Biochemist: The target is a Brevundimonas toxin of the RelE/ParE family, from a type II toxin-antitoxin system. Its sequence is MILRLSEQAQRDVNAQIDWLAEHSPRSAEEALEEIFRVFDLLEELPYLGIITERGWREKGVDFGRDGYVVCYVVRASDILVVRFFHARQDRS

The starting design, an 85-residue minibinder, is MEEKIREFLETLSLEELEELEDAMPYVFRDLFRAYRALVRELKEAEGEISEEEARAIRSEAFRIGKGALNTIQFLFEEIRRKKAQ

Predicted starting complex, target first:
């Protein structure tokens, strides 16, 4: 199943990667690798993420210093990533 | 390379940009899979190449992956610009 990024999700990912690149280029490289791994995993297993009250699914990206959350919906023939958050910000 | 991508997108009509937007996810799927395959090959070669060689290859892969994300951004921006005209 093909994965698409919304405009906002693409901005979200770019912002996180740009921030990492300014502080640690090595971390930015590692984070991007892990993000792409999770995207490829979701293309094969679209329902892996946990459904939330908002009706979208969330899948964690495990990354040593910082974790992320991929927020997405499964549509008839594709996956749409709607947001991408730094996991620390969204914990309560 | 990003400057050339921006220049190319500016030459396209809104209809052409929207067609490209529909096709882009398939291009990125192939790029993401190629990126991951390269990383896998680096892991298999661990100990056979220097850390400096591995870093250079990983840095190049990062530039390609980041370039793909930037292309999506440029595409969305150009579509918005043309709709505002």

Where does it sit?

Structural biologist: Its second and third helices cover a mostly helical site. There the target exposes hydrophobic Ile17, Leu32, Phe36 and Phe39 beside an acidic run of Glu29, Glu33, Asp40 and Glu43. All structures and outcomes here are computed, with no experiment to support them.

Biochemist: What does F32D do in the binder's second helix?

Structural biologist: It is predicted to be tolerated, and the start remains our baseline, the best design so far. Binder Phe32 rests against target Phe36 and Phe39. Aspartate keeps only Phe36 and brings a like charge near target Asp40, but binder Phe28 now reaches both rings, which may compensate.

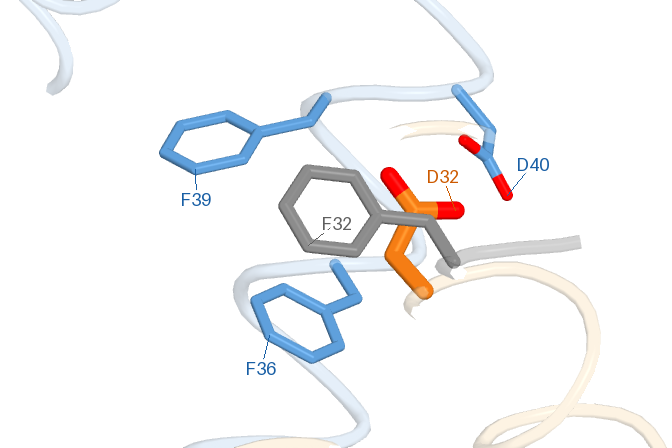
F32D beside target Phe36, Phe39 and Asp40, with the old side chain gray, the new one orange and target residues blue. The close-ups each come from a single predicted structure, whose polar contacts are dashed; the description keeps to bonds found in a majority of the models.

Biochemist: And F76L, in the third helix?

Structural biologist: The predicted effect is neutral, so it is not kept. Leucine gives up the ring's contacts with target Ser6 and Glu7. Binder Phe28 again gains hydrophobic contacts, possibly offsetting the loss.

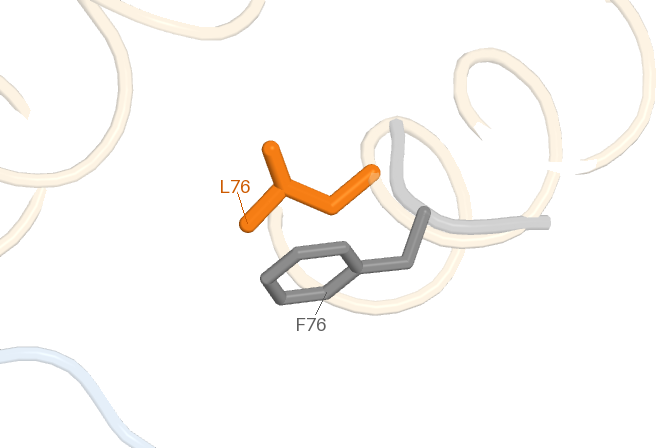
F76L, with the old binder laid onto the new pose.

Biochemist: What about R55Y?

Structural biologist: It is level with the baseline by the score. Binder Arg55 lies against the similarly charged target Arg26, while tyrosine makes no lasting contact. Any relief may be cancelled as binder Arg58 loses its salt bridge to target Glu33.

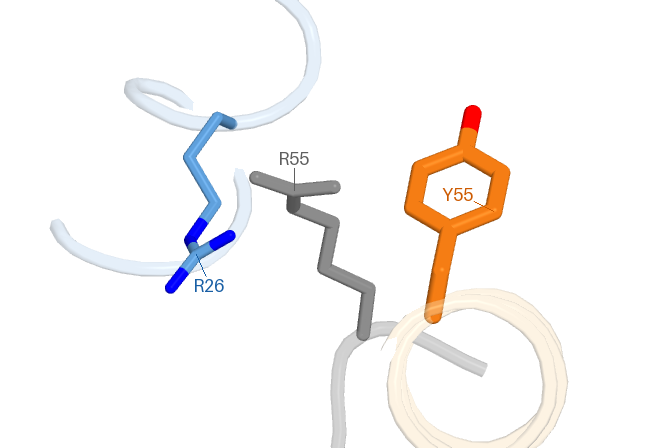
R55Y near target Arg26.

Biochemist: How does F32R fare?

Structural biologist: It is expected to enhance affinity greatly and becomes the baseline. Arginine still lies against target Phe36 and Phe39, and adds salt bridges to Asp40 and Glu43. Binder Phe28 joins the hydrophobic patch, though binder Arg33 and Arg58 each lose a salt bridge. Arginine seems to suit this boundary, offering its aliphatic stem to the rings and its charged tip to the acids, a combination neither phenylalanine nor aspartate provides.

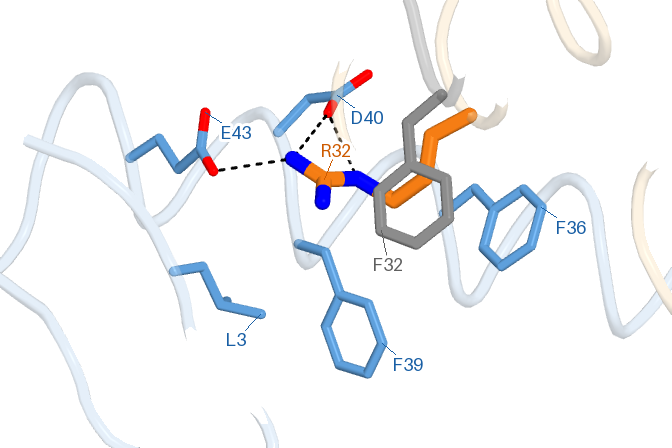
F32R among target Phe36, Phe39, Asp40 and Glu43.

Biochemist: What happens with L69E?

Structural biologist: The predicted effect is negative. Leu69, in the binder's third helix, contacts target Val13, whereas glutamate only grazes it and its neighbours, including Leu32 and Phe36. A charge without a partner is probably costly in this partly hydrophobic spot.

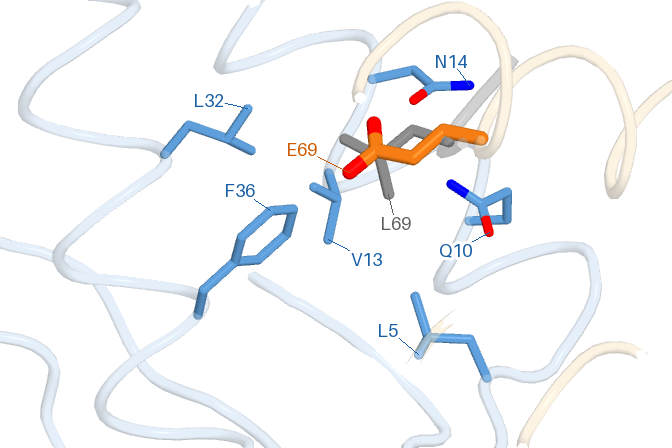
L69E facing target Gln10, Val13, Asn14, Leu32 and Phe36.

Biochemist: And R32F together with K66L?

Structural biologist: That variant is far inferior by the score. Restoring binder Phe32 removes its bridges to target Asp40 and Glu43. Binder Lys66 hydrogen-bonds to target Asn14, lies along Ile17 and pairs with Asp18, while leucine hardly reaches the surface. Undoing the earlier gain probably matters, but the lysine's share cannot be separated.

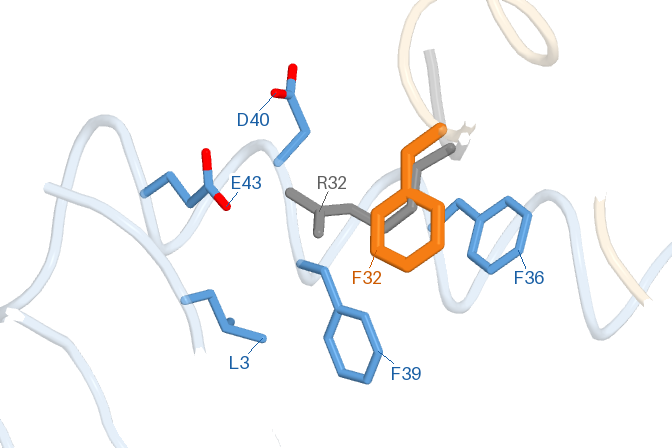
R32F beside target Phe36, Phe39, Asp40 and Glu43.

Biochemist: What does D22N change?

Structural biologist: Expected affinity stays about the same. Either side chain merely brushes target Arg4, so the charge at this peripheral binder position seems unimportant.

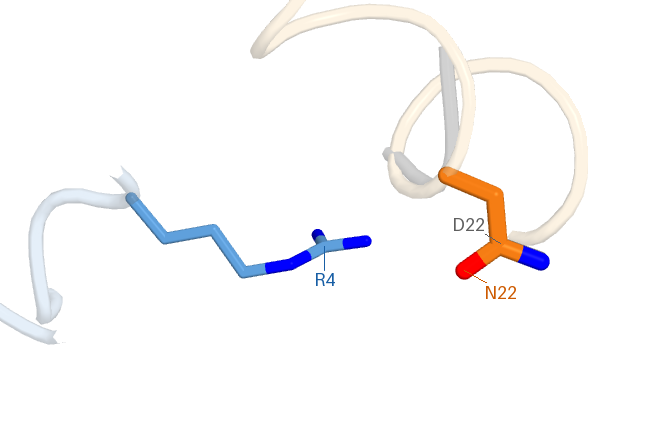
D22N near target Arg4.

Biochemist: Suppose D22N comes with K43R?

Structural biologist: The pair is predicted to be tolerated, and neither is carried forward. Binder Asn22 remains marginal. Binder Arg43 forms a salt bridge with target Glu33, which lysine scarcely reaches, yet this brings no evident benefit here.

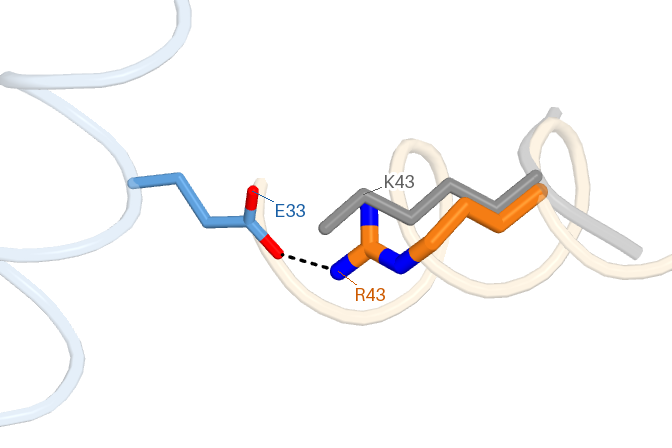
K43R beside target Glu33.

Biochemist: How about V39T with L69K?

Structural biologist: They are expected to reduce affinity sharply. Threonine largely loses binder Val39's contact with target Glu33. Binder Lys69 leaves target Val13 for Asn14, Ile17 and a bridge to Asp18, while binder Lys66 loses its hold on the first two of those new partners. The lysines may compete, although the threonine could also contribute.

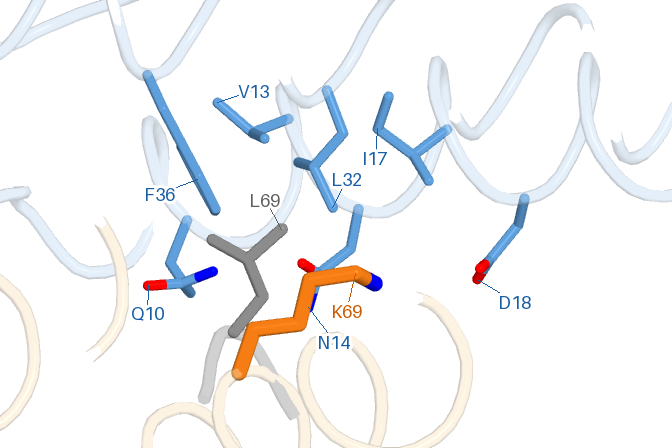
L69K among target Val13, Asn14, Ile17 and Asp18.

Biochemist: And V39F alone?

Structural biologist: Its predicted effect is neutral, so the baseline keeps valine. The larger side chain spans target Glu29 as well as Glu33, but covering more of this acidic surface apparently adds little by itself.

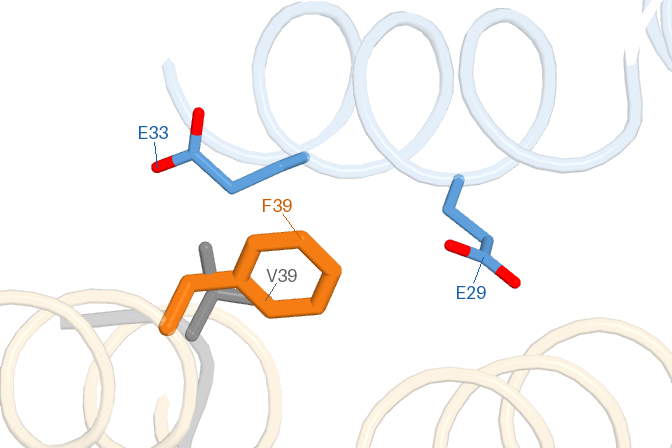
V39F against target Glu29 and Glu33.

Biochemist: What comes of F62Y with L69F?

Structural biologist: The combination is predicted to be damaging. Binder Tyr62 keeps phenylalanine's contacts with target Ile17, Ala28, Glu29 and Leu32. Binder Phe69 retains target Val13 and adds Leu5, Gln10 and Asn14, with a backbone hydrogen bond to Gln10. These richer contacts do not explain the decline.

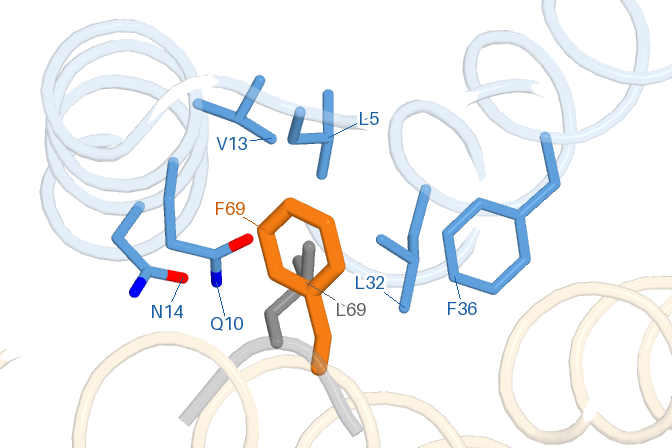
L69F near target Leu5, Gln10, Val13 and Asn14.

Biochemist: And Y35F with L69P?

Structural biologist: This variant is inferior by the score. Binder Phe35 still lies on the target helix but lacks the hydroxyl that bonds to the backbone of target Glu29. Binder Pro69 trades target Val13 for a backbone hydrogen bond to Gln10, and proline may strain its own helix. Either replacement could be responsible.

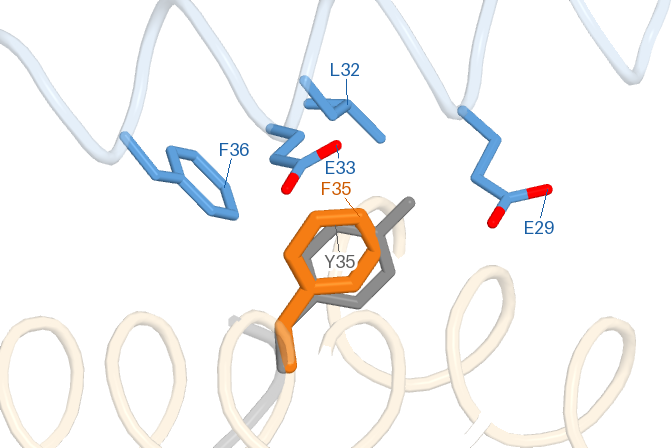
Y35F against target Glu29, Leu32, Glu33 and Phe36.

Biochemist: What do N70G and Q73Y do together?

Structural biologist: They are expected to reduce affinity. Binder Tyr73 touches target Gln10 and Arg11 but loses glutamine's hydrogen bond to Asn14. Binder position 70 has little contact either way, though glycine may loosen the helix.

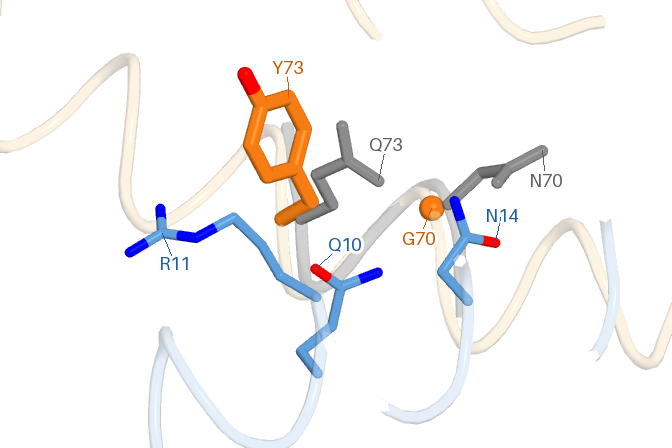
Q73Y and N70G near target Gln10, Arg11 and Asn14.

Biochemist: What about F28L with V39F?

Structural biologist: The pair is superior by the score, and both join Arg32 in the baseline. Binder Phe39 again spans target Glu29 and Glu33, while binder Leu28 gives up the ring's contacts with target Leu5, Phe36 and Phe39. Elsewhere, binder Phe62 gains target Ala21, and binder Leu69 slips off target Val13. Since V39F alone is neutral, F28L seems to matter, alone or in combination, perhaps by letting the helices settle differently.

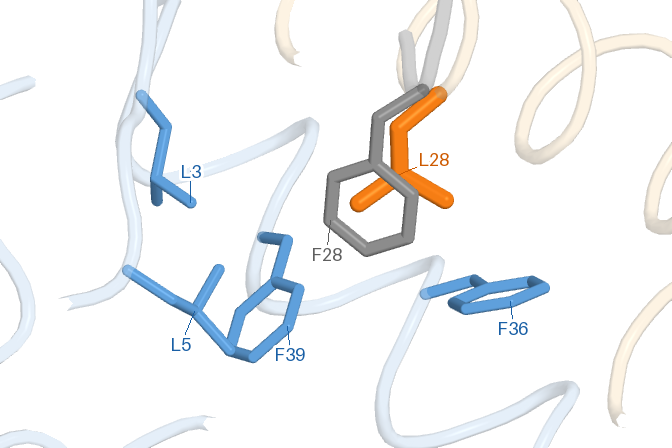
F28L near target Leu3, Leu5, Phe36 and Phe39.

Biochemist: And K43R with A68V?

Structural biologist: The predicted effect is positive, making this the baseline. Binder Arg43 gains a bridge to target Glu33, and binder Leu28 and Leu31 now meet target Phe36. Neither alanine nor valine at binder position 68 has a stable target contact. Because K43R brings no gain in its earlier pairing, the benefit may depend on Val68 acting indirectly or on the changed baseline.

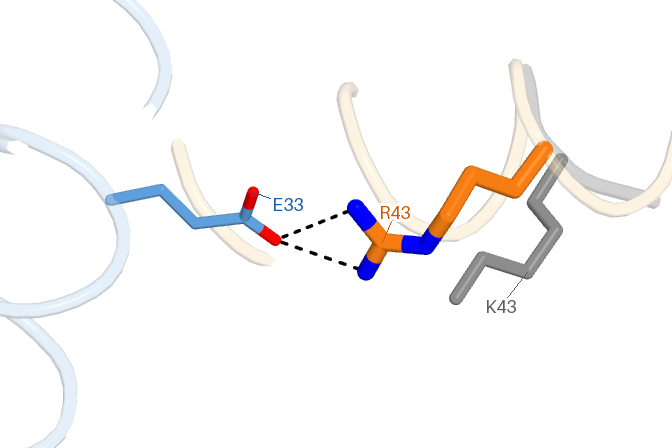
K43R next to target Glu33.

Biochemist: How do F39R and F62Y fare?

Structural biologist: They are predicted to be tolerated, leaving the baseline unchanged. Binder Arg39 keeps contact with target Glu29 and Glu33 and forms a salt bridge to the latter. Binder Tyr62 holds most of its patch but loses target Ala21, so gains and losses may balance.

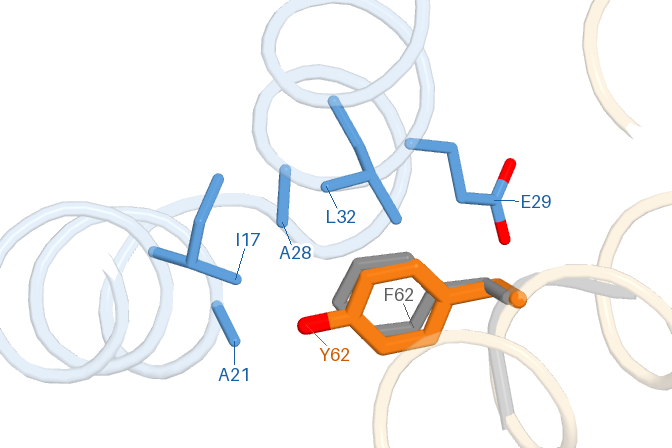
F62Y among target Ile17, Ala21, Ala28, Glu29 and Leu32.

Biochemist: What about R32K with F39S?

Structural biologist: That is predicted to be damaging. Binder Lys32 preserves arginine's contacts, salt bridges included, but binder Ser39 loses target Glu29 and only skims Glu33. Binder Tyr35 also loses its hydrogen bond, and binder Arg33 its bridge to target Glu43. The contacts point toward the serine, though neither replacement is isolated.

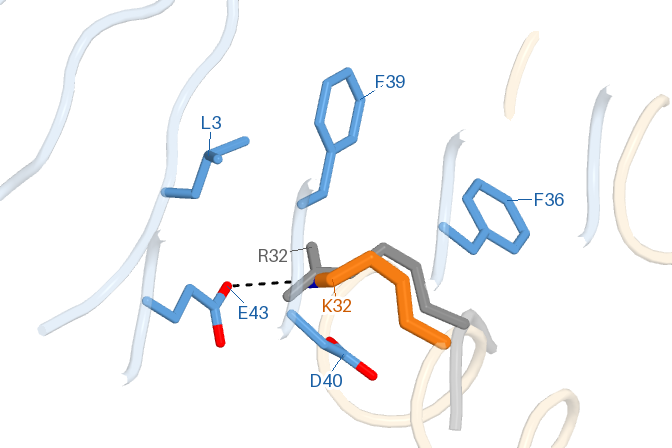
R32K beside target Phe36, Phe39, Asp40 and Glu43.

Biochemist: Which design comes out best overall?

Structural biologist: The one carrying F28L, F32R, V39F, K43R and A68V. It is far superior to the start by the score, with a confidently predicted interface. Its sequence is MEEKIREFLETLSLEELEELEDAMPYVLRDLRRAYRALFRELREAEGEISEEEARAIRSEAFRIGKGVLNTIQFLFEEIRRKKAQ

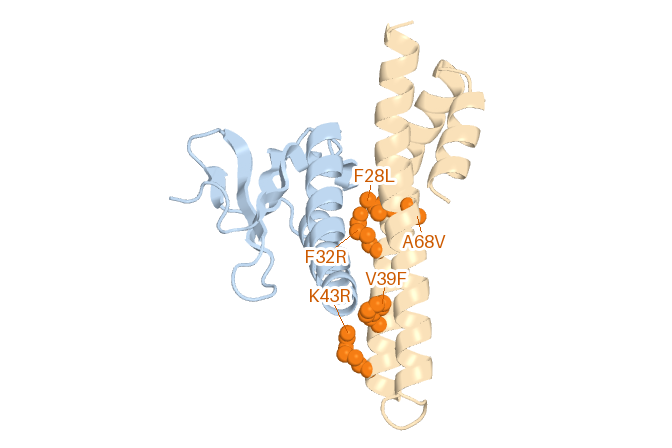
The final complex, with the target pale blue, the binder pale orange and side chains that differ from the start as orange spheres.

Biochemist: So what does this target want from a binder?

Structural biologist: Most clearly, the predictions favor a long, positive side chain at binder position 32, where arginine covers target Phe36 and Phe39 while pairing with Asp40 and Glu43. Along the same helix, binder Arg33, Arg36 and Arg43 meet the acidic run, and binder Leu28 and Leu31 rest on target Phe36. Binder Tyr35 supplies a hydrogen bond, and position 39 accepts valine, phenylalanine or arginine.

On the binder's third helix, the favored design has an aromatic ring at 62 for the hydrophobic patch, Lys66 for target Asp18, leucine at 69, and Gln73 to bond with target Asn14.

The predictions disfavor glutamate at binder position 69, and every other variant replacing that leucine also falls behind. Small polar residues at 39, glycine or proline in the third helix, and removing the polar groups at 35, 66 or 73 look best avoided too, though that evidence comes from paired replacements. An extra contact or salt bridge does not by itself ensure better predicted affinity.